The target was the bacterial outer membrane chaperone Skp: MKHLLLSLLFVFSAVSAQESKVGTIDIDYILGLMPELSAVQEQVTAYQTELSEGYAEKLSTYEKALQNYRDNESLLTLMQKKTKEDSLMVMQNELGQYQQNGNQLLALRQEDFMQPLYTKVGQSLERVAEAGGYTQVLLRDNNVVYIDNRFDLTLAVLKDLGIEVPKEQE

The starting nanobody, numbered sequentially, was: EVQLQASGGGLVQAGGSLRLSCAASRSISRVLAQGWYRQAPGKQRELVASISSVGKIYYPDSVKGRFAISRDNAENTVYLQMNSLKPEDTAVYYCNTLVLGQPPFWGQGTQVTVSS

Structure prediction before any mutation:
């Protein structure tokens, strides 16, 4: 009974000794220094070109149909006019949807191209934070009103990644 | 919303210089990089200069040493100084701004023509 009570007290004391250590990181700054960034720019531009070619094809189809309707409108019955006008409206709506969907796809694909960079930073942050005993790391943004620079991990992560920090102007 | 205005193109003789400007209508949040691209007839658009939000600069070998990108954040403007121009540099030049979490912003093209 005496040894069991002592063991219970030891376990309780160990739990209560845990401390919080909070750091910050400026991920945008790190991303701006990564050598992979120009490749991401090229990948995003290539994908956007692909989407723009698809849009241009659909726009050409619509413009041809619209011109055909205008050139032949006087030859159509009222029912034929309504059918053509309804078809043109559907095409116009599809163009708007294609452009909006294209913007969403571009944003998602841009994040896919960025993912290897995020992964490298995240793995480096994990190593640096664990080695320093950090329990949380916050994004350094406008919501961080104060931080002691010793607890900002940005430069430590850059060093861990082997990225040379630019020299500040004097 | 945000608009990029590219300007400064024109006709120049080989060996000459031009300075392109790309002005944004307002400051842009979460900029990752700003770049200049060119597209010659029948070719794909290619990156010719890049400056990151923190000032890291990149040039492909085809223009390295002849082109210089710079930025004036107070004027929301990115510049491309093009020196020792060759007929092969003839293209429409476009600027863009790569932003985290949304599609890039593009300026309209400005024509650069280098006569031999």
């Amino acid at each position: 009974m005496k040894h069991l009570l002592l063991s219970l007290l030891f376990v309780f004391s160990a739990v209560s000794a845990q401390e919080s250590k909070v750091g910050t990181i400026d991920i945008d700054y790190i991303l701006g220094l990564m050598p992979e960034l120009s490749a991401v720019q090229e990948q995003v531009t290539a994908y956007q070109t692909e989407l723009s070619e698809g849009y241009a094809e659909k726009l050409s189809t619509y413009e041809k149909a619209l011109q055909n309707y205008r050139d032949n409108e006087s030859l159509l019955t009222l029912m034929q006019k309504k059918t053509k006008e309804d078809s043109l409206m559907v095409m116009q709506n599809e163009l708007g949807q294609y452009q909006q969907n294209g913007n969403q796809l571009l944003a998602l694909r841009q994040e896919d191209f960025m993912q290897p960079l995020y992964t490298k930073v995240g793995q480096s942050l994990e190593r640096v934070a664990e080695a320093g005993g950090y329990t949380q790391v916050l994004l350094r943004d406008n919501n961080v009103v104060y931080i002691d620079n010793r607890f900002d991990l940005t430069l430590a992560v850059l060093k861990d990644l082997g990225i040379e920090v630019p020299k500040e102007q004097e | 919303e945000v608009q990029l205005q590219a300007s400064g193109g024109g006709l120049v003789q080989a060996g000459g210089s031009l300075r392109l400007s790309c002005a944004a209508s307002r400051s842009i949040s979460r900029v990752l990089a700003q770049g200049w691209y060119r597209q010659a007839p029948g070719k794909q658009r290619e990156l010719v200069a890049s400056i990151s939000s923190v000032g890291k600069i990149y040039y492909p070998d085809s223009v390295k040493g002849r082109f210089a990108i710079s930025r004036d954040n107070a004027e929301n403007t990115v510049y491309l100084q093009m020196n020792s121009l060759k007929p092969e540099d003839t293209a429409v030049y476009y600027c863009n701004t790569l932003v985290l979490g949304q599609p890039p912003f593009w300026g309209q093209g400005t024509q650069v023509t280098v006569s031999s």

Binding was never measured; all structures and effects described here were computational predictions.

When serine 50 to isoleucine and leucine 100 to glycine were put into the binder, predicted affinity fell sharply. CDR2 Ser50 had hydrogen-bonded to Skp Gln41, and CDR3 Leu100 had rested on Skp Leu31. Neither replacement could do the same, and the mutant could not be placed reliably. The starting design remained the reference.

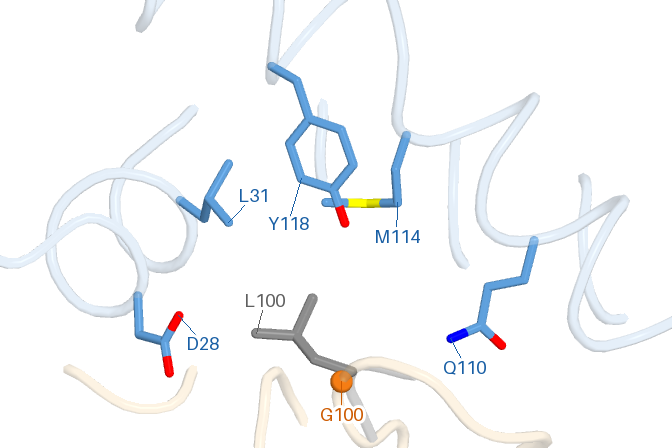
Leucine 100 to glycine, overlaid on the earlier pose near Skp Leu31, with the old side chain gray, the new residue orange and target residues blue. Throughout, dashed lines are the polar contacts of just the one model drawn; the text goes by what most predictions agree on, which may be fewer bonds.

The predicted consequence of serine 52 to isoleucine with tyrosine 58 to glutamine was greatly weakened binding. In CDR2, Ser52 had hydrogen-bonded to the Skp Gly32 backbone, and Tyr58 had lain against Skp Ser38. Removing the hydroxyl or the ring may have been responsible, but no dependable complex emerged to examine.

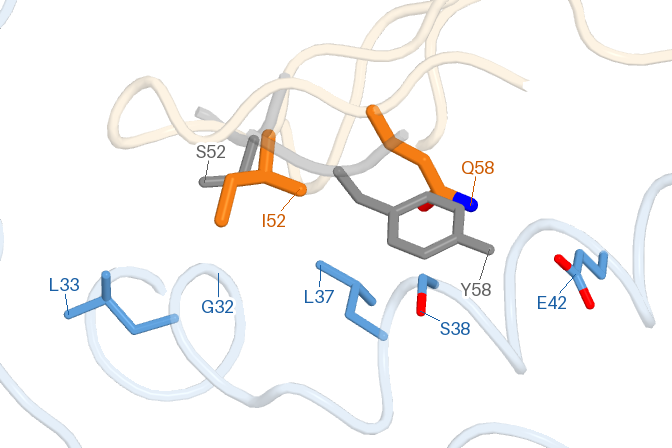
Serine 52 to isoleucine and tyrosine 58 to glutamine, beside Skp Gly32 and Ser38.

What valine 54 to alanine with leucine 98 to phenylalanine did to modelled binding was improve it. CDR3 Leu98 had touched only Skp Val44, whereas the ring also reached Leu37, Val40, Gln41, Gln110 and Met114, suggesting that it filled a partly hydrophobic hollow. CDR2 Ala54 kept Skp Tyr29 and Leu33 but lost Gly32, and binder Ala33 lost its contacts. Both swaps entered the reference, their contributions unseparated.

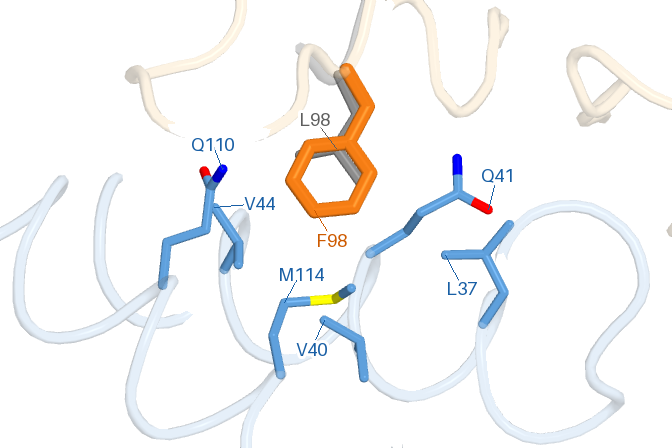
Leucine 98 to phenylalanine among Skp Leu37, Val40, Gln41, Val44, Gln110 and Met114.

Arginine 30 to proline with serine 50 to proline brought a large loss in predicted complex formation. The swaps removed the salt bridge from CDR1 Arg30 to Skp Asp28 and the hydroxyl that bonded Skp Gln41. Proline could also have strained the backbone, and the binding pose was uncertain.

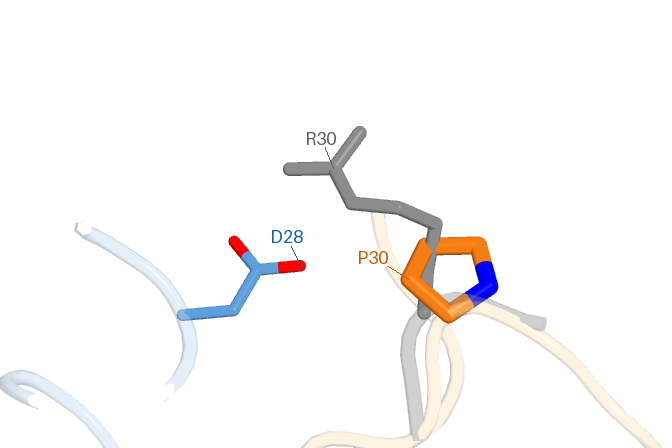
Arginine 30 to proline, overlaid on the earlier pose beside Skp Asp28.

With serine 52 to tyrosine and leucine 100 to methionine in the binder, predicted affinity fell. Met100 retained leucine's contacts with Skp Leu31 and Tyr118. Tyr52 left Skp Gly32 for Leu37 and Gln41, while binder Leu32, Lys56 and Tyr58 each lost a contact, possibly because the ring was too bulky.

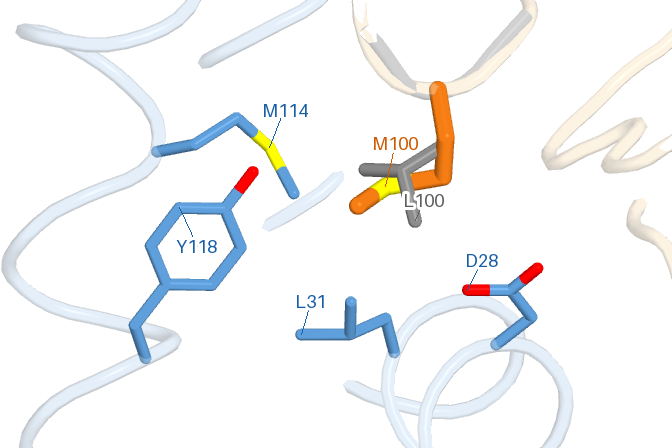
Leucine 100 to methionine near Skp Leu31 and Tyr118.

Serine 52 to threonine alone strengthened computed binding and was carried forward. Threonine kept the hydrogen bond to the Skp Gly32 backbone, and its added methyl may have steadied CDR2: Ser53 now bonded the Skp Asp28 backbone, and Ala54 regained Skp Gly32. The gain came despite lost hydrogen bonds from framework Tyr37 to Skp Thr45 and from Ser50 to Skp Gln41.

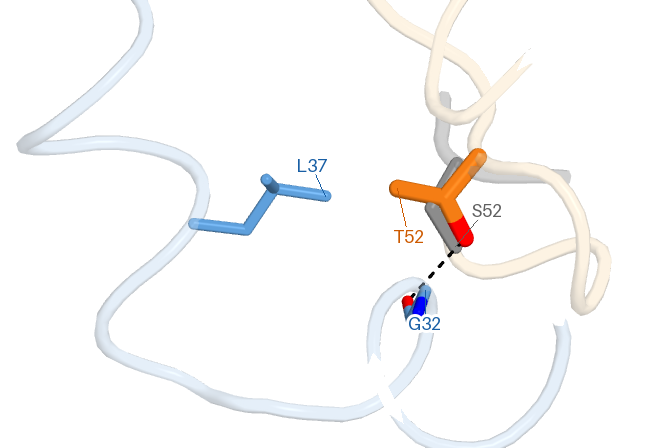
Serine 52 to threonine beside Skp Gly32 and Leu37.

Lysine 56 to leucine did essentially nothing to predicted binding and was not kept. This CDR2 lysine had only grazed Skp Gly32 through Pro35, and leucine brushed Gly32 and Leu33, so the charge apparently contributed little.

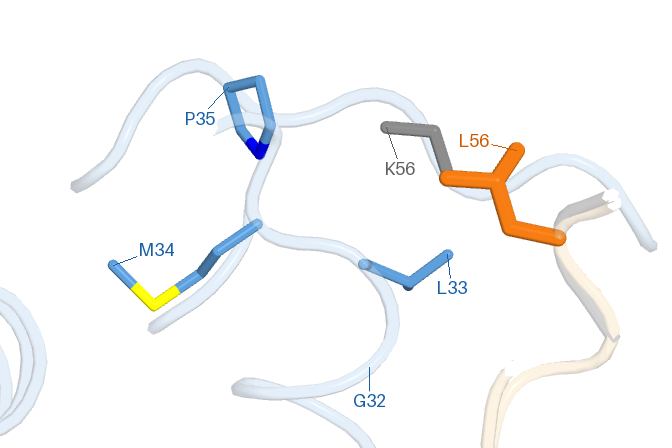
Lysine 56 to leucine near Skp Gly32, Leu33, Met34 and Pro35.

For arginine 30 to glycine with glycine 101 to arginine, the modelled result was a loss of binding. CDR3 Arg101 packed against Skp Glu111 and formed a backbone hydrogen bond with it, where glycine had made only glancing contact. That apparently did not offset losing the salt bridge to Skp Asp28.

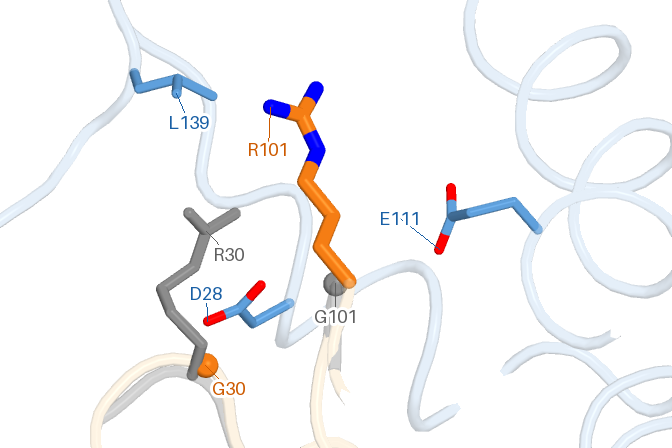
Glycine 101 to arginine and arginine 30 to glycine, with Skp Glu111 and Asp28.

When arginine 30 to tyrosine and lysine 56 to tryptophan were introduced, predicted affinity dropped steeply. No credible pose was obtained. The salt bridge to Skp Asp28 was again impossible, though the bulky tryptophan could also have interfered.

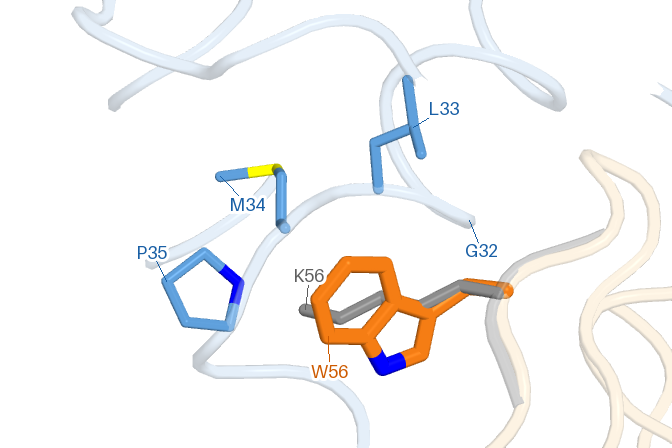
Lysine 56 to tryptophan, overlaid on the earlier pose near Skp Gly32 through Pro35.

The consequence of lysine 56 to arginine was weaker computed binding. Arginine lay more firmly on Skp Leu33 and Pro35, and the bonds from binder Tyr37 and Ser50 returned, but binder Leu32 and Ser53 let go of Skp Asp28. The larger side chain may have tilted the binder away from that residue.

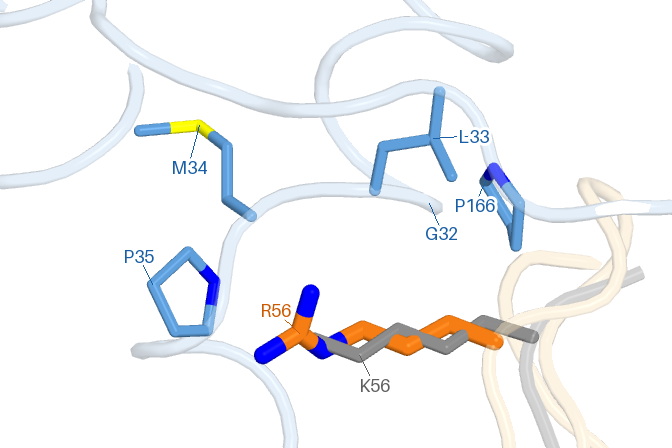
Lysine 56 to arginine near Skp Leu33 and Pro35.

Relative to the reference, serine 53 to threonine with valine 99 to leucine left predicted binding about level, and neither was retained. CDR3 Leu99 preserved the bond to Skp Gln110, which came from its backbone. Thr53 lost the bond to Skp Asp28, and Phe98 made fewer contacts, perhaps balanced by renewed contacts from binder Tyr37, Leu47 and Ser50.

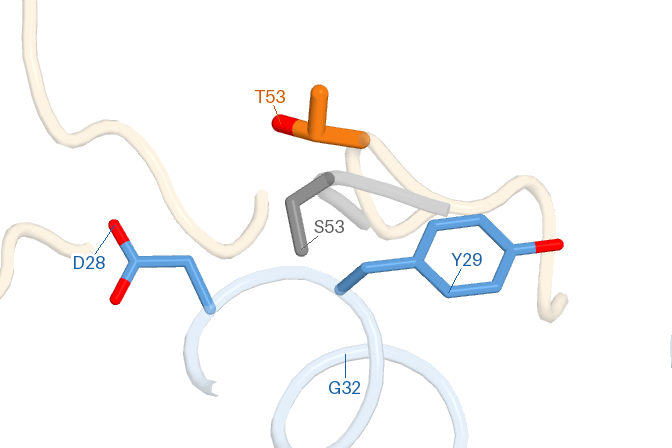
Serine 53 to threonine near Skp Asp28, Tyr29 and Gly32.

Proline 103 to glycine with proline 104 to asparagine yielded a gain in predicted complex formation, and both joined the reference. These CDR3 prolines had rested on Skp Leu106, Ala107 and Val44. Now Asn104 hydrogen-bonded to Skp Gln41, Thr45 and Gln48, and the backbones of Gly103 and Gly101 bonded Skp Gln110. Binder Asn96 also bonded Skp Gln41, while Leu100 moved from Skp Tyr118 to Met114. Removing the prolines probably freed the loop to meet these polar side chains, outweighing some lost packing by Phe98.

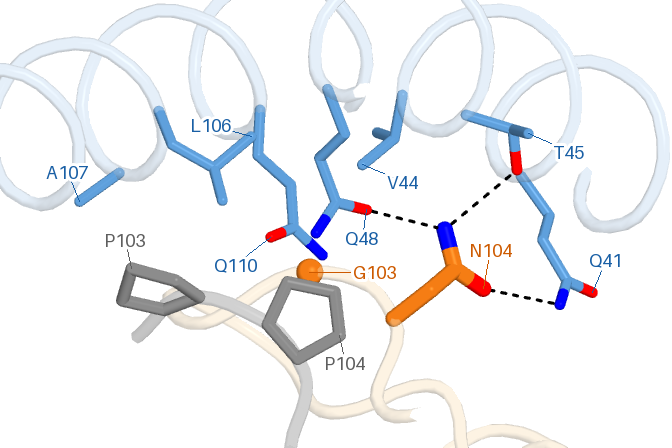
Proline 103 to glycine and proline 104 to asparagine, with Skp Gln41, Thr45, Gln48 and Gln110.

Once threonine 52 to glutamine and isoleucine 57 to threonine were added, predicted affinity declined. Gln52 still bonded Skp Gly32, but binder Ser53 lost Skp Asp28, and binder Leu32 lost Skp Asp28 and Leu31, perhaps displaced by the longer side chain. CDR2 Thr57 gave up only faint contacts with Skp Gln169 and Glu170.

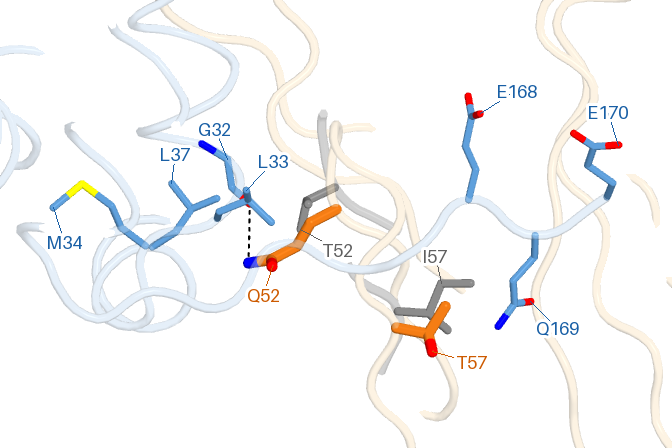
Threonine 52 to glutamine and isoleucine 57 to threonine, near Skp Gly32, Gln169 and Glu170.

Isoleucine 57 to threonine with glycine 103 to proline resulted in much weaker modelled binding. Thr57 again made no lasting contact. The binder shifted, positions 101 and 103 lost their bonds to Skp Gln110, and Asn96 lost Skp Gln41. Proline, rigid and lacking an amide hydrogen, probably could not support the new loop arrangement.

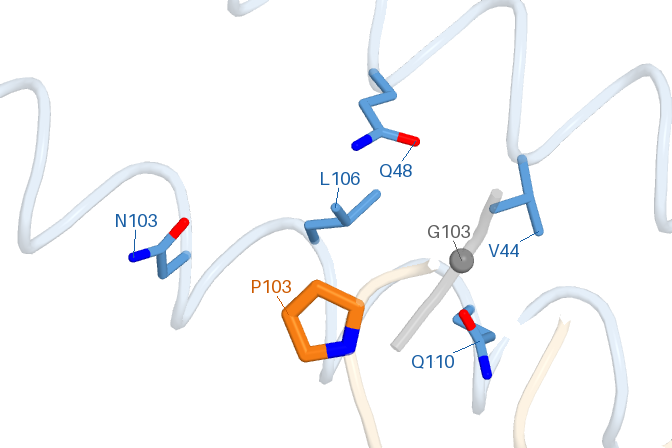
Glycine 103 to proline near Skp Asn103, Leu106 and Gln110.

What asparagine 96 to aspartate with glycine 103 to isoleucine did to predicted binding was reduce it severely. Asp96 lost the bond to Skp Gln41, and Ile103 lay against Skp Asn103 instead of bonding Gln110. The pose moved and Gly101 again lost its bond, consistent with a loop that needed glycine at 103, although the new charge may also have mattered.

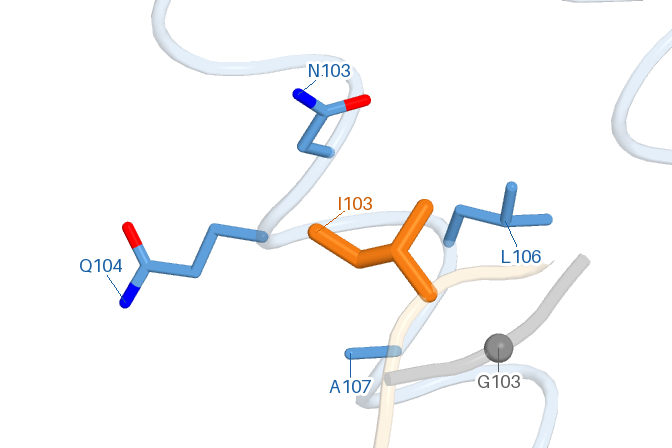
Glycine 103 to isoleucine, with the old binder overlaid on the new pose, near Skp Asn103 and Leu106.

Glycine 101 to tyrosine made no real difference to computed complex formation and was not adopted. Tyrosine kept the backbone bond to Skp Gln110, packed against Skp Glu111 and hydrogen-bonded to Skp Tyr118. The contacts did not explain the lack of benefit.

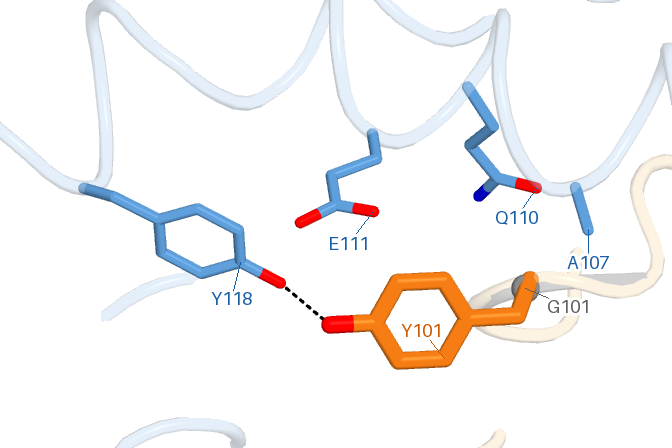
Glycine 101 to tyrosine beside Skp Gln110, Glu111 and Tyr118.

When glutamine 102 to leucine and asparagine 104 to glutamine were put in, predicted affinity fell markedly. Leu102 lost the backbone bond to Skp Gln110. Gln104, one methylene longer than asparagine, still bonded Skp Gln48 but not Gln41 or Thr45, and Asn96 also lost Skp Gln41. Either swap could have disrupted the polar network.

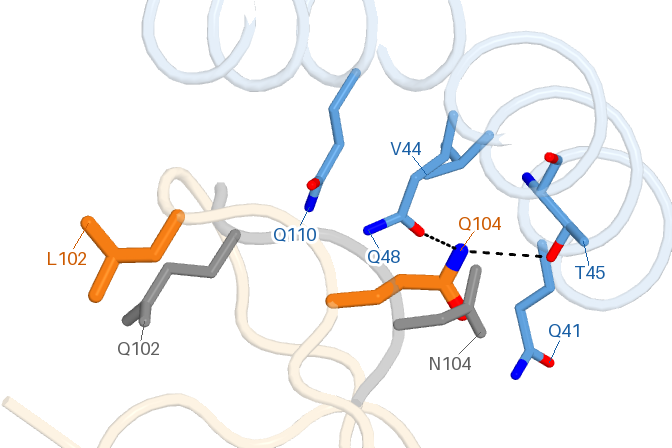
Asparagine 104 to glutamine and glutamine 102 to leucine, with Skp Gln41, Thr45, Gln48 and Gln110.

The best design carried Thr52, Ala54, Phe98, Gly103 and Asn104. It had a confidently modelled interface and was predicted to bind far better than the start: EVQLQASGGGLVQAGGSLRLSCAASRSISRVLAQGWYRQAPGKQRELVASITSAGKIYYPDSVKGRFAISRDNAENTVYLQMNSLKPEDTAVYYCNTFVLGQGNFWGQGTQVTVSS

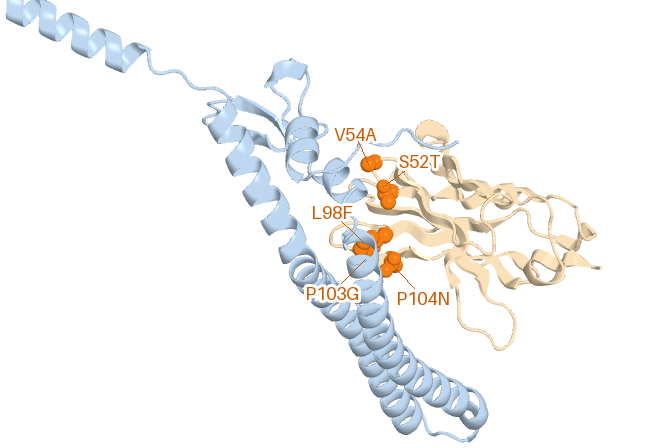
The final complex, with Skp pale blue, the binder pale orange and side chains differing from the start as orange spheres.

Overall, the predictions favored a binder that held two neighboring parts of Skp. Along Skp Asp28 to Leu37, they favored Arg30 for the salt bridge, a hydrophobic binder Leu32, and a compact CDR2, with threonine at 52 bonding the Skp Gly32 backbone. On the adjoining helices, they favored an aromatic Phe98 against Skp Val44, Leu100 against Skp Met114, and a proline-free CDR3 whose backbone at 99 and 101 to 103 bonded Skp Gln110. Glycine suited binder position 103, and asparagines at 96 and 104 suited the polar patch of Skp Gln41, Thr45 and Gln48.

The predictions disfavored arginine at 56 and, in paired swaps only, replacing Arg30, Ser50, Gly103 or Asn104 or putting anything larger than threonine at 52. Extra contacts at binder positions 56 and 101 brought no predicted gain.